Designing a minibinder against a cupin type-2 domain-containing protein

This site asks a binder to satisfy several kinds of chemistry at once: acidic side chains that are costly to strip of water, exposed backbone that needs hydrogen-bond partners, and a patch of histidines and aliphatic residues. The target is a cupin type-2 domain-containing protein, and the binder has 85 residues. All structures and binding outcomes here come from computation, and none has been measured.

Target sequence: MVSLQSLDDLEGEPHAELFPGEEPQTIRLSLDEGEEIAPHQHPDRQIVFHQLSGAVDVTLGEETYELSPGDVARFDGDQYVSPKARSDSEALLVLAPREE

Starting binder: RNTAGLSPRAKEMFERYFGSPEANPYLYRALKRLAKDPRLSEEDREEARFLASFLAGFSLGDGPVTEEDIRTFERMYDFHERFIA

This is the structural model for those sequences.
Amino acid sequence: MVSLQSLDDLEGEPHAELFPGEEPQTIRLSLDEGEEIAPHQHPDRQIVFHQLSGAVDVTLGEETYELSPGDVARFDGDQYVSPKARSDSEALLVLAPREE
Amino acid sequence: RNTAGLSPRAKEMFERYFGSPEANPYLYRALKRLAKDPRLSEEDREEARFLASFLAGFSLGDGPVTEEDIRTFERMYDFHERFIA
């Protein structure tokens, strides 16, 4: 059995789960230009952040990384993360179990 | 999210607007609208923008509730009573 979800059919902002209650947790992030999500953590997770449209600055702890469409970042969810949109943006996030 | 550290007011607000893992679109949308409302002072628009950013991060993250989170929820409750309720 497959769970299939079109991103455009999701309800919710700035984030929406694609497959509620299913692992790995999969989230669409939608931000208008200039919008920011305050620093937060995903303990015990590794995050795959796939930038789909627009550009965002992702701050991880004290370092900031610019993501453009097509970029994929993988980072430790134990650190504080804060995305800020440079332009109207969409991204797909997957929260996977942390490898130990 | 674990809300054990939140005050009764903050718990009521969280439960009203965050009964699920998704962000509550009504409160978030209201804060975004107020952040651009010319009838508000610039200070109040900046507060709305900050609170929208906080709401998004708190609802998305799974980290422990901090004292700063608790204080920010009290700010959100006060703002909600002034401009939304």
């Amino acid at each position: 059995m497959v769970s299939l979800q079109s991103l455009d059919d999701l309800e919710g902002e700035p984030h929406a789960e694609l497959f509620p209650g299913e692992e790995p947790q999969t989230i669409r992030l939608s931000l208008d230009e200039g919008e920011e999500i305050a620093p937060h953590q995903h303990p015990d997770r590794q995050i795959v952040f796939h930038q789909l449209s627009g550009a965002v600055d992702v701050t991880l702890g004290e370092e900031t990384y610019e993501l453009s469409p097509g970029d994929v970042a993988r980072f430790d969810g134990d650190q504080y993360v804060s995305p800020k949109a440079r332009s109207d943006s969409e991204a797909l996030l997957v929260l996977a179990p942390r490898e130990e | 999210r674990n809300t054990a550290g939140l005050s009764p007011r903050a718990k009521e607000m969280f439960e009203r607007y965050f009964g699920s893992p998704e962000a509550n679109p009504y409160l978030y949308r209201a804060l975004k609208r107020l952040a651009k409302d010319p009838r508000l002072s610039e200070e109040d628009r900046e507060e709305a923008r900050f609170l929208a950013s906080f709401l998004a991060g708190f609802s998305l993250g799974d980290g422990p509730v901090t004292e700063e989170d608790i204080r920010t929820f009290e700010r959100m409750y006060d703002f909600h009573e002034r401009f939304i309720a």

At the start, the binder's helix 2 lies against target Glu13, Pro14, Asp32 and Glu35. Helix 3 and the following loop run along target Glu36 to His42, with binder Leu60 reaching target His15 and Ile27. Each step mutates the parent sequence, meaning the best binder so far, and is compared with it.

Step 1. N24F in helix 2 and A52Q in helix 3 replace residues with no lasting target contact. Predicted binding is improved, and both mutations are kept. Phe24 packs on target Pro14 and His15, and Gln52 hydrogen-bonds to target Glu35, although binder Ala56 loses its contacts with Pro14 and His15. Either the added ring packing or the new partner for a carboxylate could account for the gain.

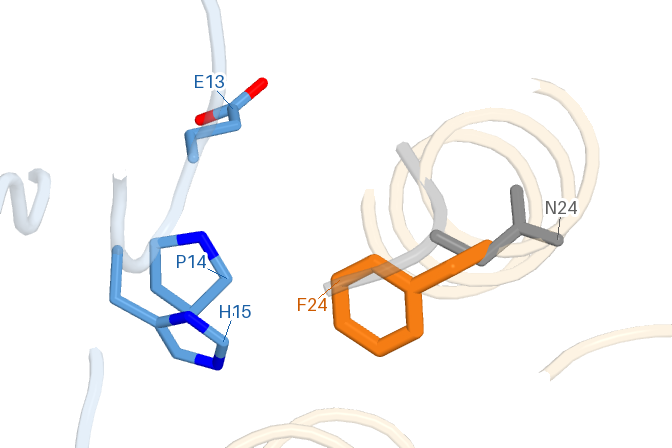
N24F beside target Glu13, Pro14 and His15, with the old side chain gray, the new one orange and target residues blue. Dashes in these pictures mark polar contacts in a single prediction; the discussion ignores those that don't recur across predictions.

Step 2. P25L in helix 2 and Y77F in helix 4 also alter positions that do not engage the target. The modelled interaction gets stronger, and both join the parent sequence. Leu25 rests on target Gly12 and Glu13, while binder Arg29 packs on Glu13 and binder Asp62 gains a hydrogen bond to target His42. Leucine's added surface is a plausible cause, though Phe77, still without contacts, may help indirectly.

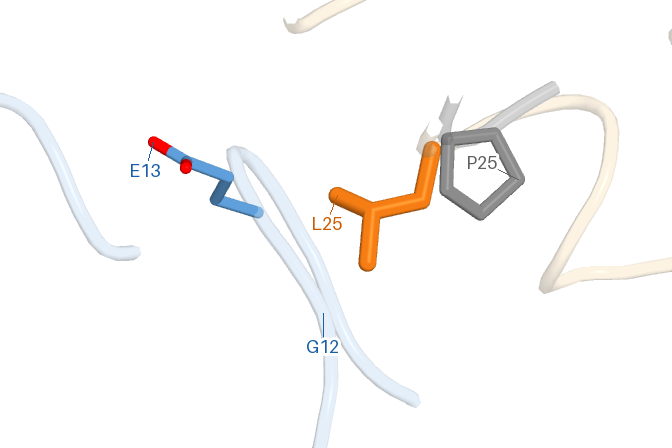
P25L with target Gly12 and Glu13.

Step 3. L60Y changes the leucine nestled among target His15, Ile27, Ile37, His40 and His42, and D62N changes the loop residue bonded to target Gln41 and His42. Predicted binding is reduced. Tyr60 reaches target Leu93 and Leu95 but leaves Ile37, and Asn62 keeps only the backbone bond to Gln41. Binder Phe24 and Ser59 lose target His15, so the larger ring may displace its neighbours.

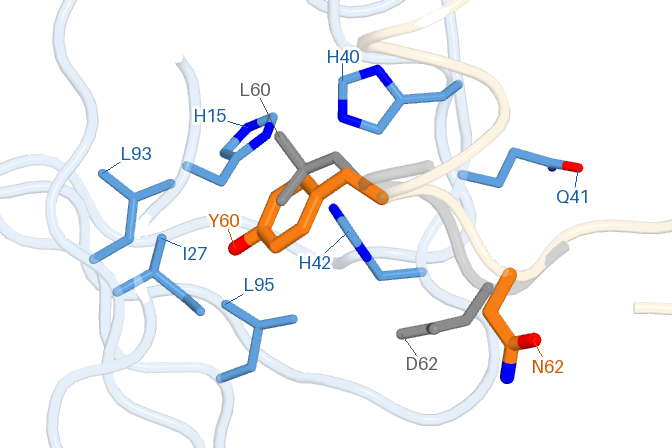
L60Y and D62N among target His15, Ile27, His40, Gln41, His42, Leu93 and Leu95.

Step 4. M13F alters a helix 1 residue with no target contact, and F24N removes the ring lying on target Pro14 and His15. Predicted binding is essentially unchanged, and the parent sequence stays. Neither new residue engages the target, and hydrogen bonds to target His15, Gln41 and His42 disappear. Phe24 therefore seems dispensable, unless Phe13 compensates from within the binder.

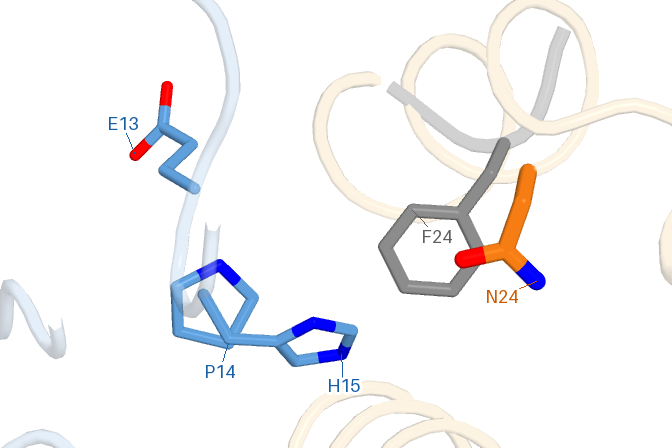
F24N next to target Glu13, Pro14 and His15.

Step 5. Y28N replaces a tyrosine packed on target Glu13 and Pro14, while R29F replaces an arginine salt-bridged to Glu13. The modelled interaction gets weaker. Asn28 only grazes its former partners, and Phe29 lies on Glu13 without pairing with its charge. Binder Lys32 loses its bridge to that glutamate too, so poorer packing and an uncompensated carboxylate may both contribute.

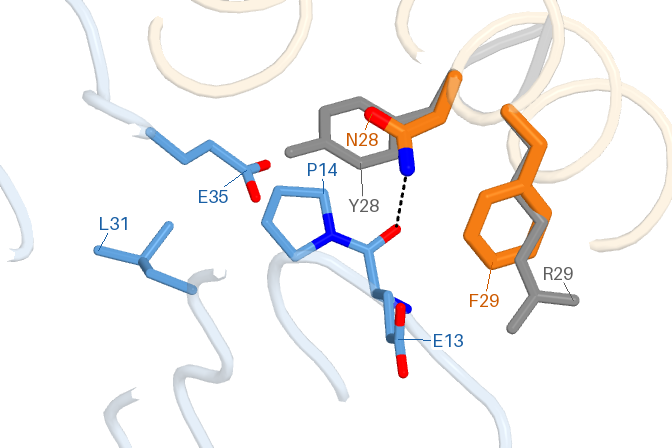
Y28N and R29F with target Glu13, Pro14, Leu31 and Glu35.

Step 6. Y28V puts valine in place of the ring on target Glu13 and Pro14, and P64H changes a loop proline that brushes target Gln41. Predicted binding is sharply reduced. Val28 still touches both partners, but binder Phe24 loses its packing and His64 finds no steady partner, despite small gains elsewhere. A short, branched residue may support helix 2 poorly, or the loop may need proline's rigidity.

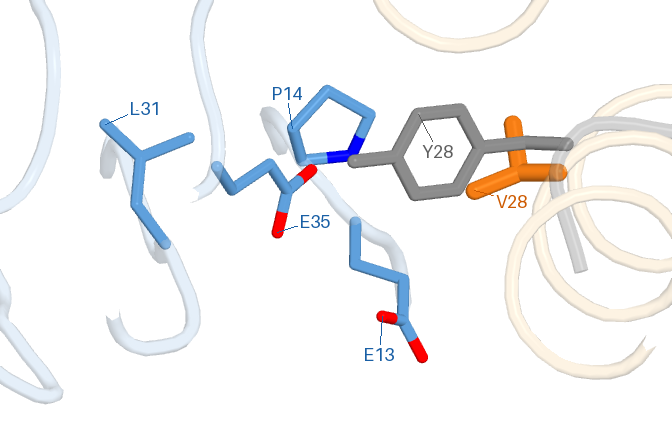
Y28V with target Glu13, Pro14, Leu31 and Glu35.

Step 7. R29Y replaces the arginine paired with target Glu13, and P64V the proline near target Gln41. The result is a weaker modelled interaction. Tyr29 packs on Glu13 without a salt bridge, and Val64 makes no lasting contact. The lost charge, the aromatic bulk and a looser loop are all possible causes.

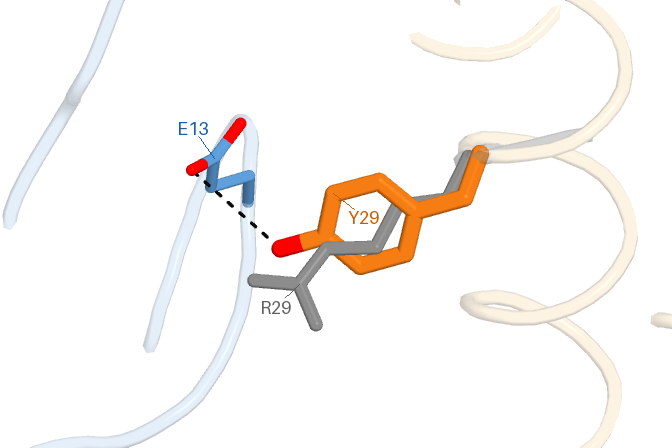
R29Y beside target Glu13.

Step 8. K32M removes the lysine bridging target Glu13, Asp32 and Glu35. In helix 3, S53T alters the serine bonded to the backbone of target Glu36 and Ala38, A56G the alanine on target Ile37, and L60Q the leucine in the histidine-lined patch. Predicted binding is greatly reduced. Met32 forms no salt bridges, Thr53 lacks serine's side-chain bonds, Gly56 hardly touches the target, and Gln60 lets go of Ile27, Ile37 and His42. New salt bridges elsewhere apparently cannot offset these combined losses.

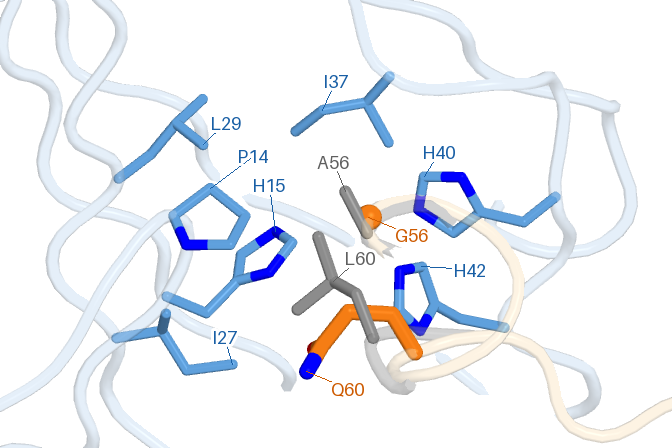
L60Q and A56G with target Pro14, His15, Ile27, Leu29, Ile37, His40 and His42.

Step 9. Y28F and K32V alter the residues on target Glu13 and Pro14 and on the acidic cluster. G61E replaces a glycine skimming target His40 to His42, and D62W the aspartate bonded to Gln41 and His42. The modelled interaction gets much weaker, and the binder docks differently. Phe28 packs on target Pro14 and Ile37, Val32 and Glu61 contribute little contact, and Trp62 lands by target Glu17 and Gly21 to Gln25. Losing polar anchors at both ends probably releases the original pose.

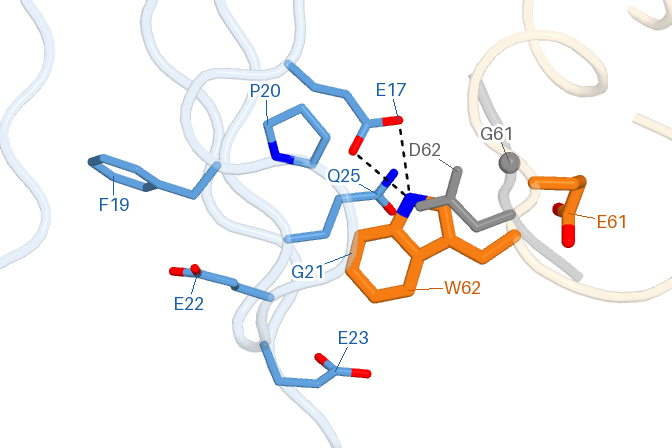
D62W and G61E, with the old binder laid onto the new pose, near target Glu17, Phe19 to Glu23, and Gln25.

Step 10. R29T shortens the residue salt-bridged to target Glu13, and S53A removes the hydroxyl bonded to the backbone of target Glu36 and Ala38. Predicted binding stays about level, and neither mutation is kept. Thr29 still packs on Glu13, and Ala53 retains the backbone-to-backbone bond with Ala38. The salt bridge and hydroxyl both appear expendable, so lost charge alone is an unlikely explanation for step 7.

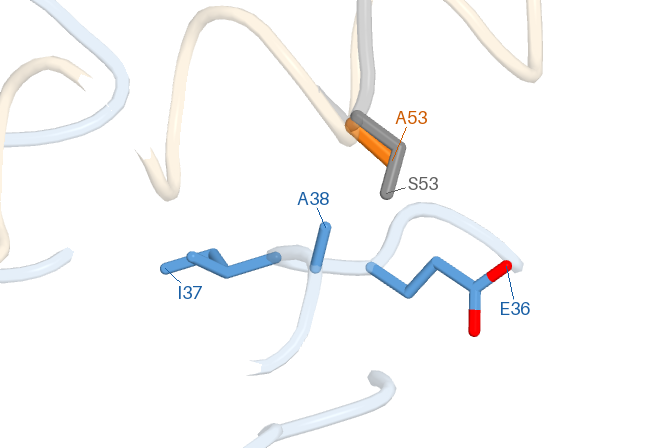
S53A against target Glu36, Ile37 and Ala38.

Step 11. Q52R replaces the glutamine bonded to target Glu35, and G61S the glycine close to target His40 to His42. The modelled interaction gets weaker as the pose shifts. Arg52 packs on Glu35 and bonds to the Glu36 backbone, but forms no salt bridge. Ser61 presses on His40, while binder Leu60 loses target Ile37 and contacts with target His15 fall away. Extra bulk at either position may push helix 3 out of place.

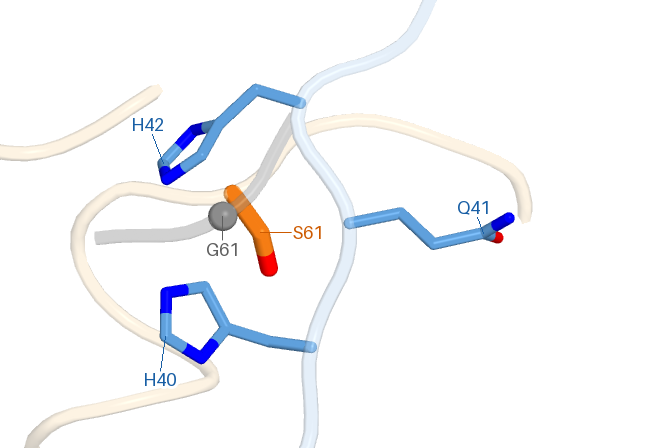
G61S by target His40, Gln41 and His42.

Step 12. R29Y again replaces the arginine on target Glu13, now with P64G at the proline near target Gln41. Predicted binding is reduced. Tyr29 hydrogen-bonds to Glu13, but Gly64 makes no steady contact, and binder Ser53 and Gly63 lose bonds to the target backbone. A more flexible loop could explain this, although tyrosine's effect cannot be separated from it.

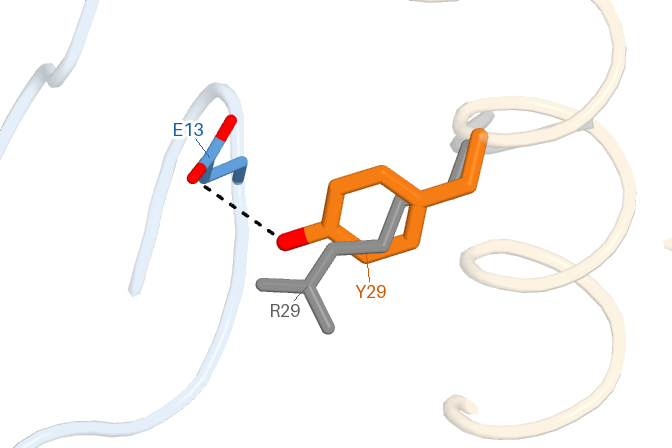
R29Y with target Glu13.

Step 13. A10G changes a helix 1 residue that touches nothing on the target. F24H and L25P replace the residues covering target Gly12 to His15, and Q52M the hydrogen-bond partner of target Glu35. The modelled interaction gets far weaker. Gly10, His24 and Pro25 make no steady contact, Met52 merely packs on Glu35, and binder Arg29 leaves target Glu13. The contacts added in steps 1 and 2 are largely undone, and glycine may also destabilize its helix.

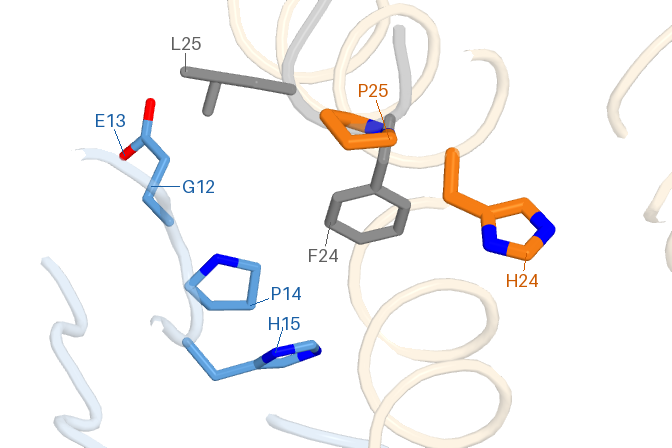
F24H and L25P with target Gly12, Glu13, Pro14 and His15.

Step 14. F24L and Q52L replace the partners of target Pro14, His15 and Glu35. S53E alters the serine on target Glu36 and Ala38, and D62K the aspartate bonded to target Gln41 and His42. There is a large drop in predicted binding. Leu24 and Leu52 make little or no contact, Lys62 keeps only its backbone bond, and binder Leu60 slips off target Ile27 and Ile37. Glu53 sits close to Glu36, making charge repulsion a likely contributor.

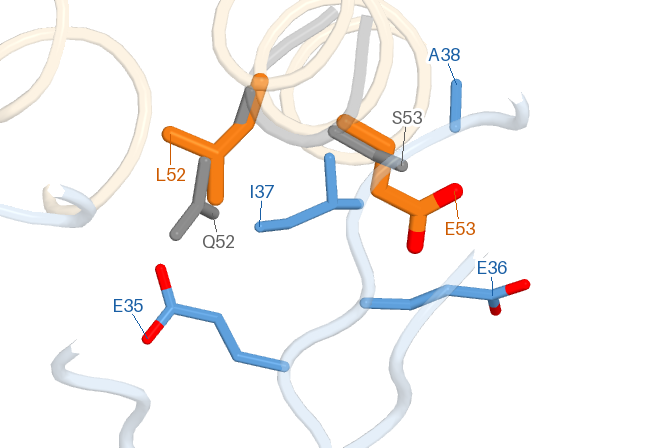
S53E and Q52L along target Glu35, Glu36, Ile37 and Ala38.

Step 15. F14Y, L55A and I70D alter residues without target contacts in helices 1, 3 and 4, and S59A removes a hydroxyl bonded to target His15. Predicted binding is improved, and all four are carried forward. Ala59 only brushes His15, the other three remain out of contact, and the binder loses contacts with target His42 and Gly63's bond to target Gln41. The contacts do not explain the gain, which may arise within the binder's fold.

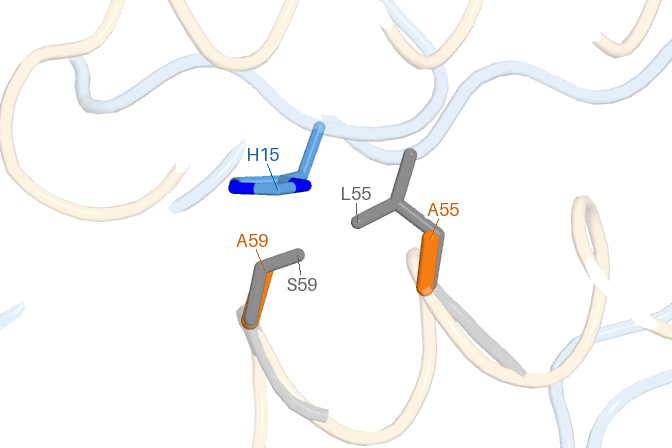
S59A and L55A near target His15.

Step 16. G57R replaces a helix 3 glycine lying close to target Ile37, Ala38 and His40, and G63A a loop glycine near target Gln41 and Pro43. The modelled interaction gets much weaker. Arg57 packs on Ala38 and His40 and bonds to the backbone of target Pro39, while Ala63 has no steady contact. Binder Ser53 loses its side-chain bonds, suggesting that arginine props the helix away, though alanine may also strain the loop.

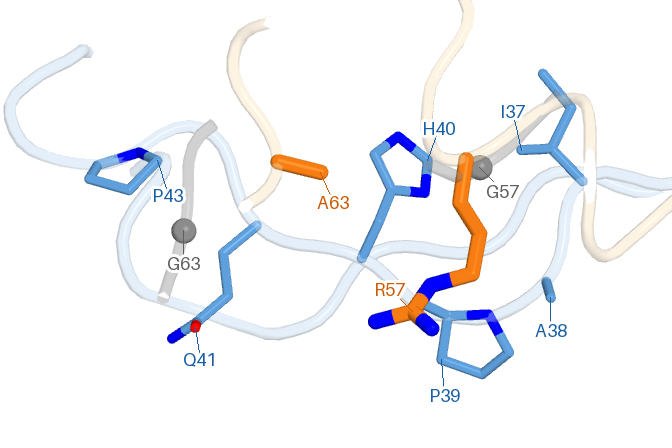
G57R and G63A along target Ile37 to Gln41, and Pro43.

The best design is the one from step 15, carrying F14Y, N24F, P25L, A52Q, L55A, S59A, I70D and Y77F. Its predicted binding is greatly improved over the start, and its interface is modelled with confidence.

Final binder: RNTAGLSPRAKEMYERYFGSPEAFLYLYRALKRLAKDPRLSEEDREEARFLQSFAAGFALGDGPVTEEDDRTFERMFDFHERFIA

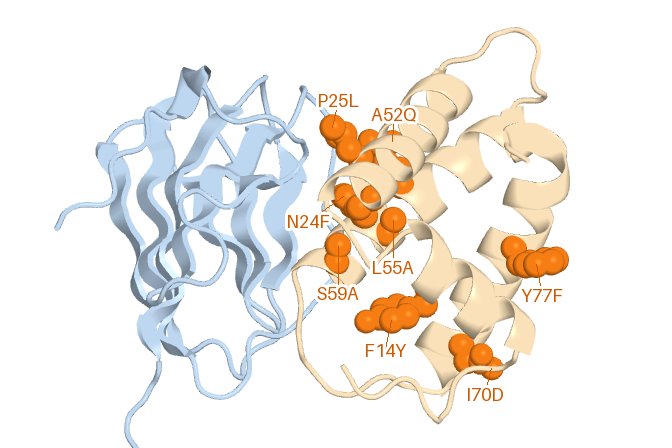
The final complex, with the target pale blue, the binder pale orange and side chains that differ from the start as orange spheres.

Because mutations always come in groups, the preferences at single positions are inferences. On helix 2, the predictions favor Leu25 and Tyr28 covering target Gly12 to Pro14, and a positive Lys32 among target Glu13, Asp32 and Glu35. Phe24 and Arg29 add contacts but appear replaceable, by asparagine and threonine respectively. On helix 3, they favor a neutral hydrogen-bond donor, Gln52, for target Glu35, and a small residue at 53 whose backbone pairs with target Ala38. They also favor Ala56 against target Pro14 and Ile37, and aliphatic Leu60 among target His15, Ile27, Ile37 and His40. In the loop, Asp62 holds the backbone of target Gln41.

The changes to avoid, as modelled, are an acid facing target Glu36, aromatics at binder position 29, a smaller residue at 28, a larger or polar one at 60, and replacement of binder Gly57, Gly61, Gly63 or Pro64. Overall, the predictions favor a close backbone fit with compact side chains over bulky residues that add contacts of their own.